Mutating a minibinder against a cupin barrel protein

The target was the Cupin 2 conserved barrel domain protein from Eubacteriales.

Target sequence: MSIDKWTKVNNELIGENADMFIISSENITVSKFEFRETIDLSTHSHKNEQTTIVVEGEMTIKFGTIEKKMSAGDACIIPANVPHCAKISKVPFKSYDIFHPIREDFTNKIGK

Starting binder: MKELASKKIAANPDRYTILKIFKKDDGYYLFVIHVFKDGTKFSISLDDLDEEDIKVLLEIARQ

All structures and outcomes here were computed, not measured, with each effect judged by comparing predicted interfaces.

The first step was D47L/L57F. The binder's loop residue D47 only grazed the target's W6, and L57, on the helix, hardly reached the target's I53 and V55. The variant ranked far better and became the running best. L47 made a backbone hydrogen bond to W6, while F57 packed against I53, V55 and Y96. The larger ring probably filled hydrophobic space that leucine had left open, though either mutation could have driven the gain.

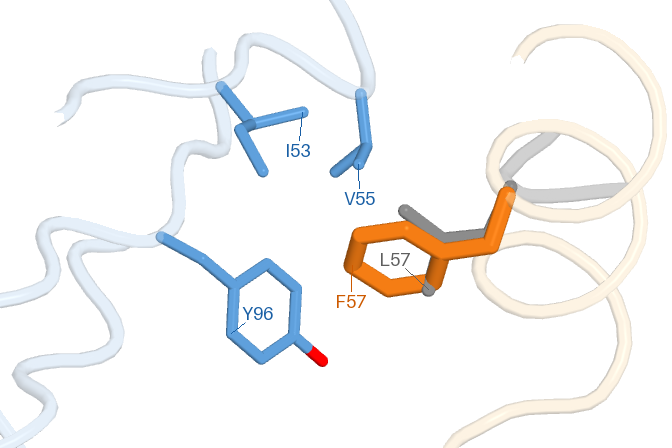
L57F beside the target's I53, V55 and Y96, with the old side chain in gray, the new one in orange and target residues in blue. Throughout, dashed lines are the polar contacts of just the one model drawn; only those that persist from model to model count as bonds in the text.

Next came H34E/L46M/D50E. H34, on the third strand, rested on the target's I28 and I98, L46 lay against its W6, I23, V30 and Y96, and D50 formed a salt bridge with its K94. Predicted affinity decreased, so the mutations were dropped. E50 kept the bridge, but M46 lost Y96, and E34 lost I98 while bringing a negative charge near the target's E49. Thinner packing and repulsion may both have contributed.

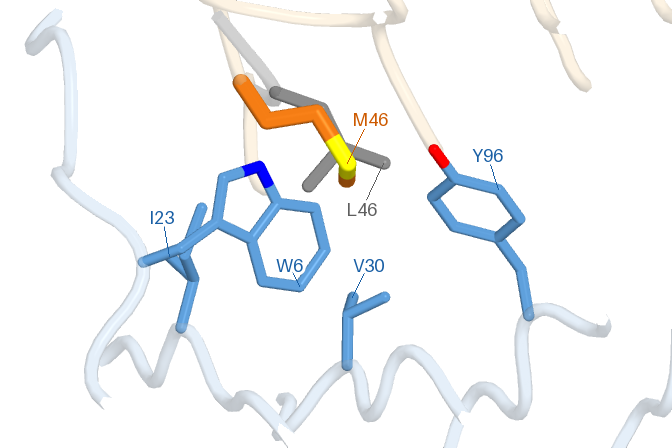
L46M with the target's W6, I23, V30 and Y96.

A11L/H34D/I60M revisited that histidine. The other two positions were A11, which brushed the target's I77 from the first strand, and I60, which sat on its G73. This variant outperformed the running best in silico and replaced it. L11 packed on I77 and P79, M60 added I53, and the binder's I9 gained contacts with the target's T51, A75 and I77. D34 made only faint contact, so the extra hydrophobic packing seems the likelier explanation.

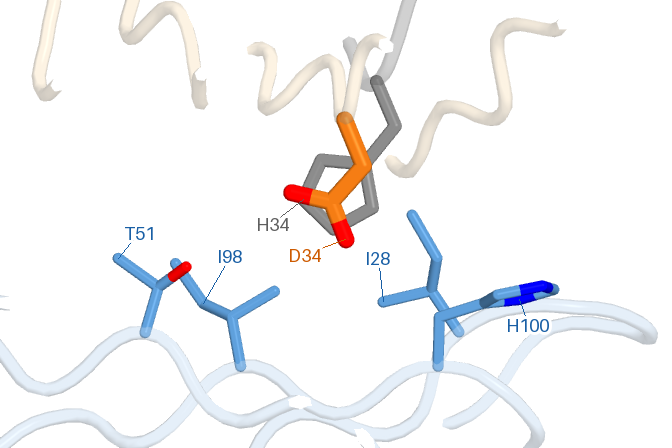
H34D with the target's I28, T51, I98 and H100.

In N12D/F42Y, the original N12 had no steady partner, while F42, on the fourth strand, lay against the target's N27, I28 and H100. The pair ranked far worse and was discarded. The complex could not be modelled with confidence, leaving no new contacts to interpret. One possibility is that D12 was repelled by the target's E49, to which N12 had hydrogen bonded in an earlier design.

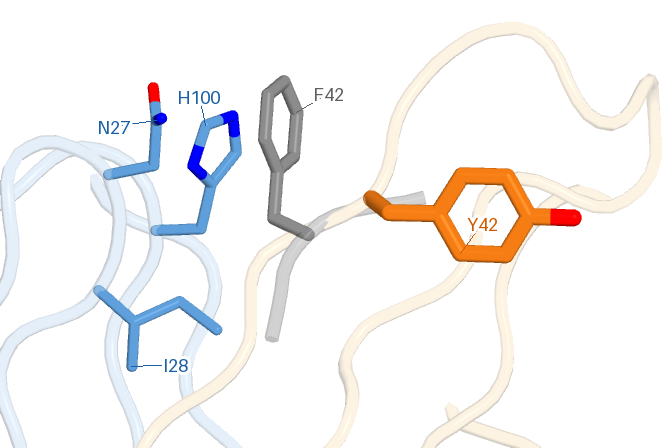
F42Y, overlaid on the earlier design's pose, with the target's N27, I28 and H100.

D50W/V56F introduced two aromatic rings. D50 paired with the target's K94, close to its like-charged E34, and the helix residue V56 touched its V55. The result was expected to be a much weaker binder and was set aside. W50 packed on the target's F21, K32 and K94, and F56 spread across I53, V55, A72 and G73. However, the binder's D53 lost its packing on K94, and F57 lost V55, suggesting that the added bulk disturbed a helix that already fitted.

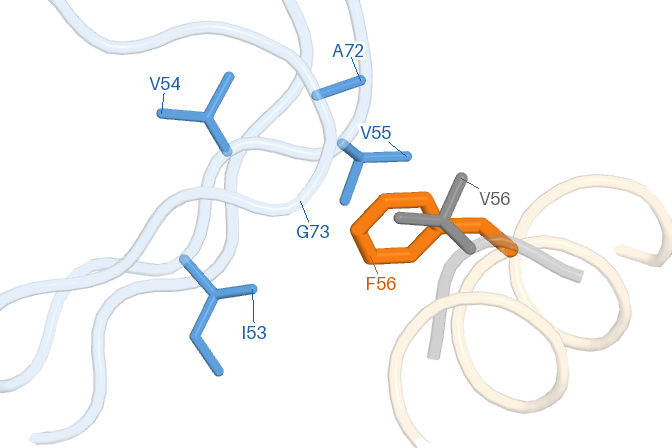
V56F with the target's I53, V54, V55, A72 and G73.

The following step was D34Y/F42W/L49I. D34 skimmed the target's I28, T51, I98 and H100, F42 occupied the N27, I28 and H100 patch, and the loop residue L49 leaned on the target's W6 and Y96. This ranked far worse and was not kept. Yet Y34 hydrogen bonded to T51 and the nearby target backbone, W42 added a hydrogen bond to H100, and I49 retained leucine's partners. The contacts do not explain the loss, although two enlarged rings around H100 might have been crowded.

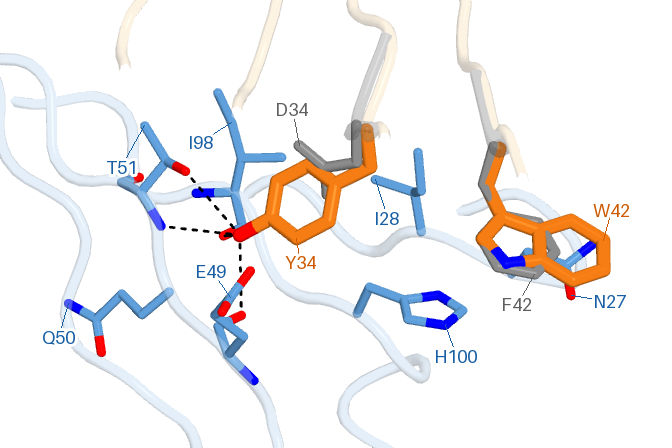
D34Y and F42W with the target's N27, I28, E49, Q50, T51, I98 and H100.

K37T/F42Y combined a mutation at K37, which had no steady contact, with another try at the ring beside the target's N27, I28 and H100. It underperformed in silico, and the running best stood. Y42 kept those partners and T37 found none. Further along, the binder's L46 lost the target's W6, I23 and V30, with L47 taking over the latter two. That apparent slip of the strand's end may have been costly, but its cause was unclear.

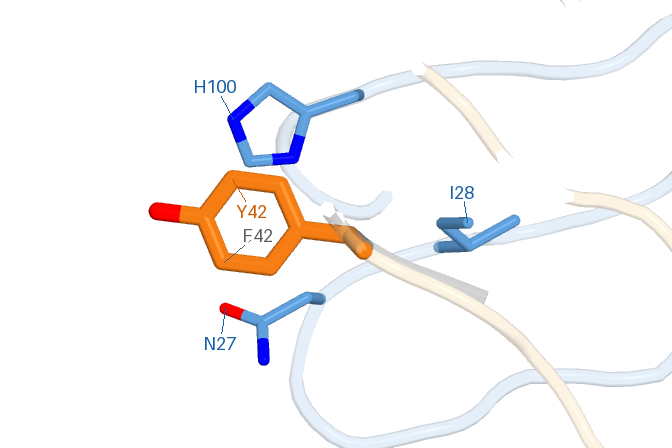
F42Y with the target's N27, I28 and H100.

L11K/S43E added charges where L11 packed on the target's I77 and P79 and S43 lightly touched its S25 and I28. Predicted affinity was essentially unchanged, and neither mutation was adopted. E43 remained peripheral. K11 gave up P79 but gained a salt bridge to the target's E49 and a hydrogen bond to its T51, while the binder's T17 lost its own bond to T51. Gains and losses plausibly cancelled.

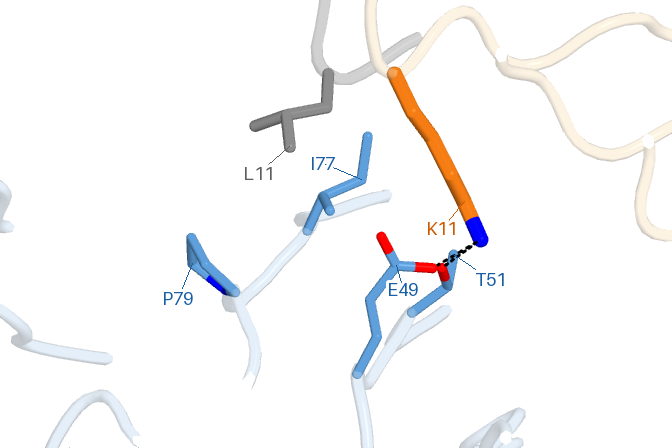
L11K with the target's E49, T51, I77 and P79.

F42Y/L49V/D50P altered the ring next to the target's H100, the leucine on its W6 and Y96, and the aspartate paired with its K94. The set was predicted to be harmless, but did not displace the running best. Y42 packed as phenylalanine had, V49 barely reached Y96, and P50 lost the salt bridge. That bridge looked dispensable, perhaps because removing it also removed a negative charge near the target's E34. Tyrosine being tolerated here also pointed toward N12D as the earlier problem.

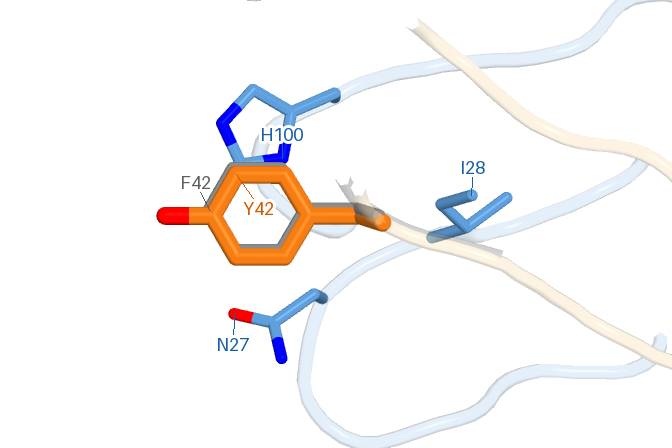
F42Y beside the target's N27, I28 and H100.

Then came T40E/S43T/L49V. T40 had no steady partner, S43 grazed the target's S25 and I28, and L49 still rested on its W6 and Y96. The variant ranked better and became the running best. None of the new side chains gained a contact, and V49 largely withdrew. Instead, the binder's I33 and V35 settled onto the target's I98 and I28 as V32 and F36 lost contacts. Threonine favors strands and might have helped reseat the sheet, but the mutated residues' contacts do not account for the gain.

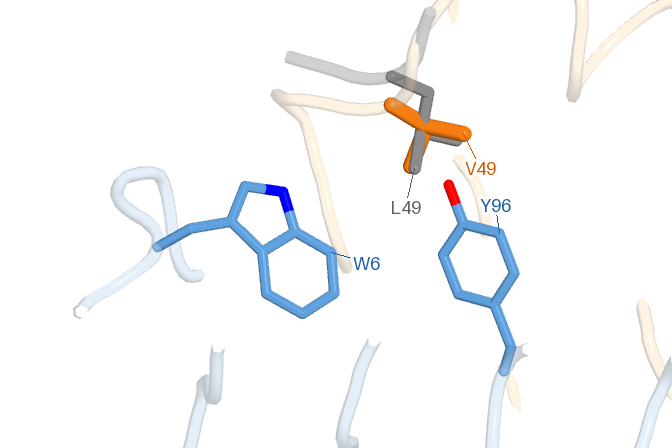
L49V with the target's W6 and Y96.

F36Y/F42Y added hydroxyls to F36, now without a steady contact, and F42, still on the target's N27, I28 and H100. The design ranked about the same, so the running best was retained. Y36 stayed unengaged and Y42 kept the same neighbors, suggesting that the hydroxyls had room but little to do.

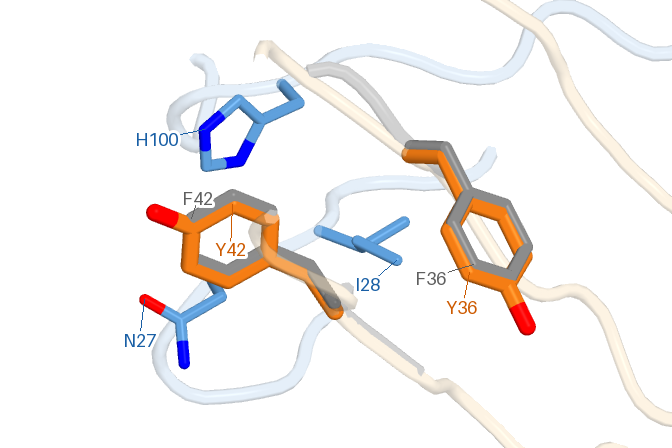
F42Y and F36Y with the target's N27, I28 and H100.

I33V/V35T/F57Y changed I33, which lay on the target's I98, V35 on its I28, and F57 on its I53, V55 and Y96. The combination was predicted to be very harmful and was rejected. No reliable binding arrangement emerged. Each mutation shrank a hydrophobic contact or put a hydroxyl into one, so any of them could have been responsible.

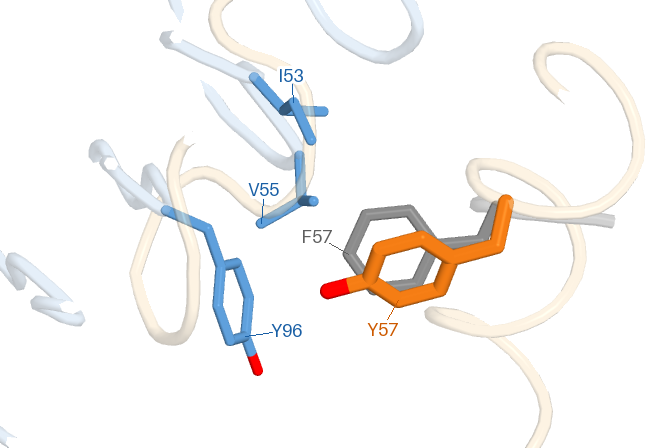
F57Y, overlaid on the earlier design's pose, with the target's I53, V55 and Y96.

I33P/S45T/D48Y returned to the isoleucine on the target's I98. It also changed S45, which paired backbone to backbone with the target's I3, and D48, which packed on its W6 and made a backbone hydrogen bond there. Predicted affinity fell sharply, and the variant was dropped. P33 lost contact, T45 touched I28 instead of pairing with I3, and Y48 only brushed W6. Proline lacks a backbone NH and may have distorted its strand, while the loosened hold on the target's N-terminal segment probably hurt too.

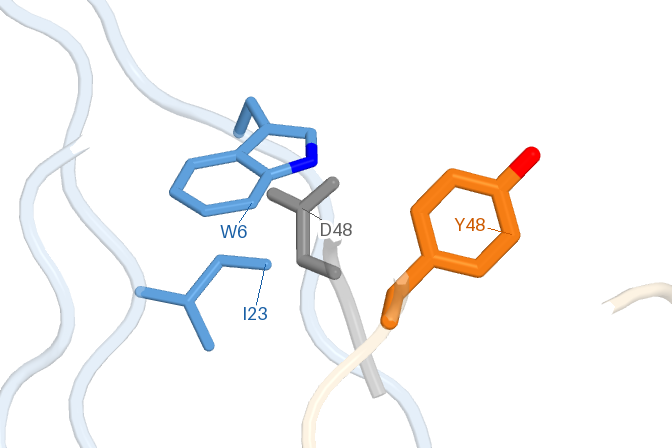
D48Y with the target's W6 and I23, the old binder overlaid on the new pose.

In F36Y/K37T, F36 had no steady partner and K37 just reached the target's H100. The pair made no real difference in silico and was not carried forward. Y36 remained out of contact, and T37 skimmed the target's E49 and H100. These peripheral positions seemed tolerant, so the earlier loss with K37T/F42Y may have depended on that combination or on the older design.

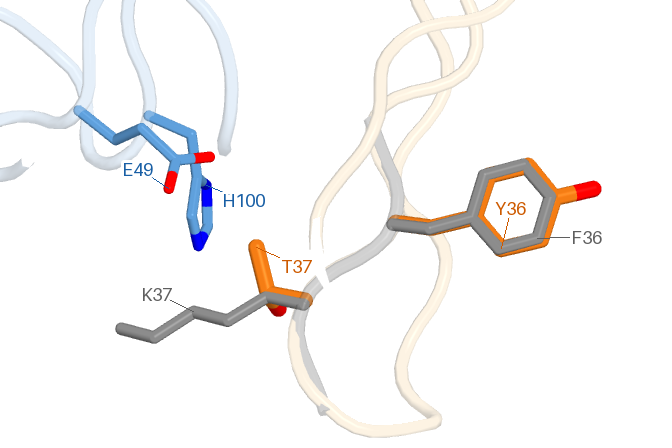
K37T and F36Y with the target's E49 and H100.

D53E/F57L changed two helix residues. D53 formed a salt bridge with the target's K94 and a hydrogen bond with its Y96, and F57 covered its I53, V55 and Y96. This variant was expected to be a weaker binder and was discarded. E53 kept the hydrogen bond but sat near the target's like-charged E34, and both it and D50 lacked a bridge to K94. L57 hardly touched I53. The shorter acid and the aromatic ring appeared to fit better, though their effects were not separated.

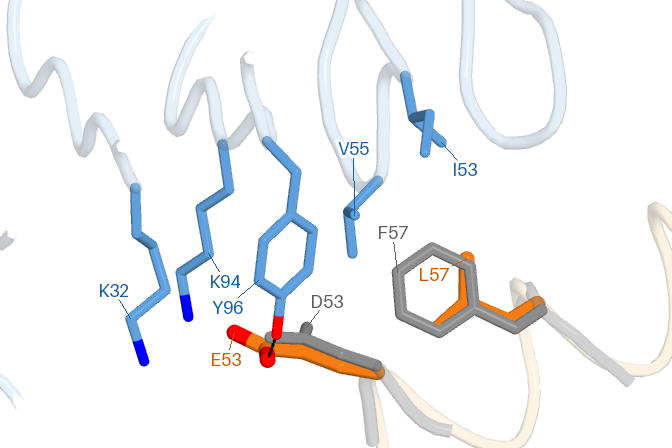
D53E and F57L with the target's K32, I53, V55, K94 and Y96.

S45V/D50L/M60Y replaced the serine paired with the target's I3, the aspartate bridging to its K94, and the methionine on its I53 and G73. It underperformed badly in silico and was not kept. V45 lost the backbone pairing, L50 only grazed K94, and Y60 retained just G73. Since the D50 bridge had seemed dispensable, the other two losses were likelier causes. Both threonine and valine at position 45 had now coincided with losing I3, hinting that a branched side chain fitted poorly.

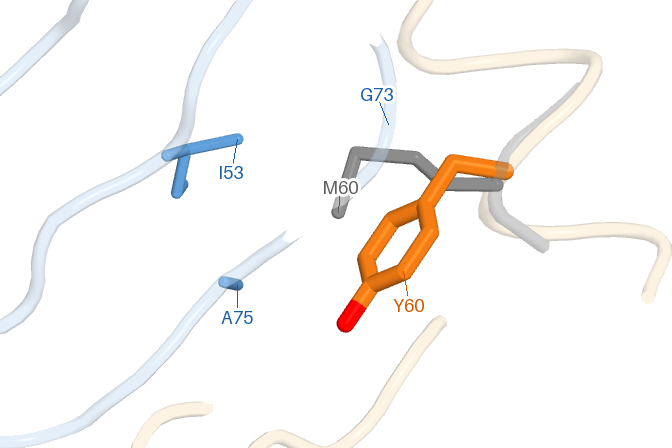
M60Y with the target's I53, G73 and A75.

L11G/L47S/A61M changed L11, on the target's I77 and P79, and L47, which packed on its D4 and paired with the backbone of its I3. A61 had no steady contact. The variant ranked worse, leaving the running best in place. G11 scarcely touched I77, S47 made a backbone hydrogen bond to D4 but lost I3, and M61 found no partner. Removing the two leucines probably cost useful packing.

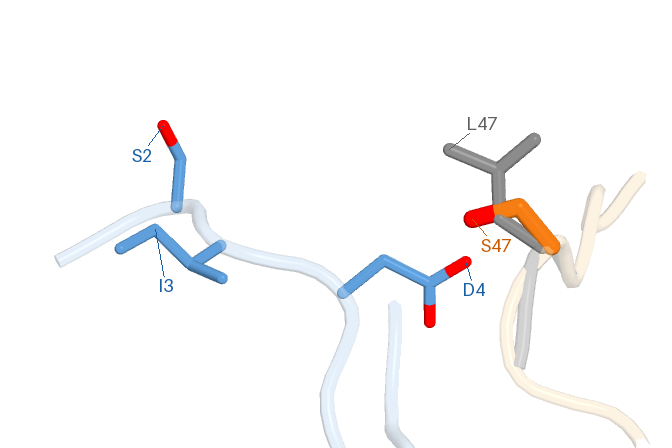
L47S with the target's S2, I3 and D4.

The overall best was the design from the tenth step, carrying A11L/H34D/T40E/S43T/D47L/L49V/L57F/I60M. It ranked far better than the start, with a confidently predicted interface.

Final binder: MKELASKKIALNPDRYTILKIFKKDDGYYLFVIDVFKDGEKFTISLLDVDEEDIKVFLEMARQ

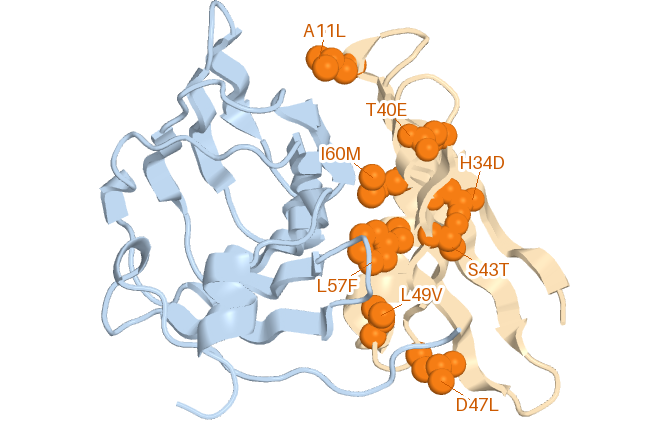
The whole final complex, with the target in pale blue, the binder in pale orange and side chains that differ from the start as orange spheres.

For this target, the predictions favored hydrophobic coverage of its strands. The binder's I9 and L11 covered the area around the target's I77, while L19, V56, F57 and M60 lay over the surface around I53 and V55, with phenylalanine apparently suiting position 57. The binder's I33 and V35 met the target's I98 and I28, position 42 took phenylalanine or tyrosine beside H100, and I44 and L46 packed around I23.

The favored polar contacts ran from the binder's R15 to the target's E49, from T17 to T51, and from D53 to K94 and Y96. Backbone hydrogen bonds from the binder's S45, L47 and D48 held the target's I3 and W6. Binder positions 36, 43, 49 and 50 looked more forgiving.

Because mutations came in groups, the cautions are tentative. The predictions disfavored aspartate at binder position 12, proline at 33, branched side chains at 45, and bulkier rings at 34, 56 and 60. They also disfavored trimming the hydrophobic contacts at 33, 35 and 57 or making them polar. Extra contacts alone did not guarantee higher predicted affinity.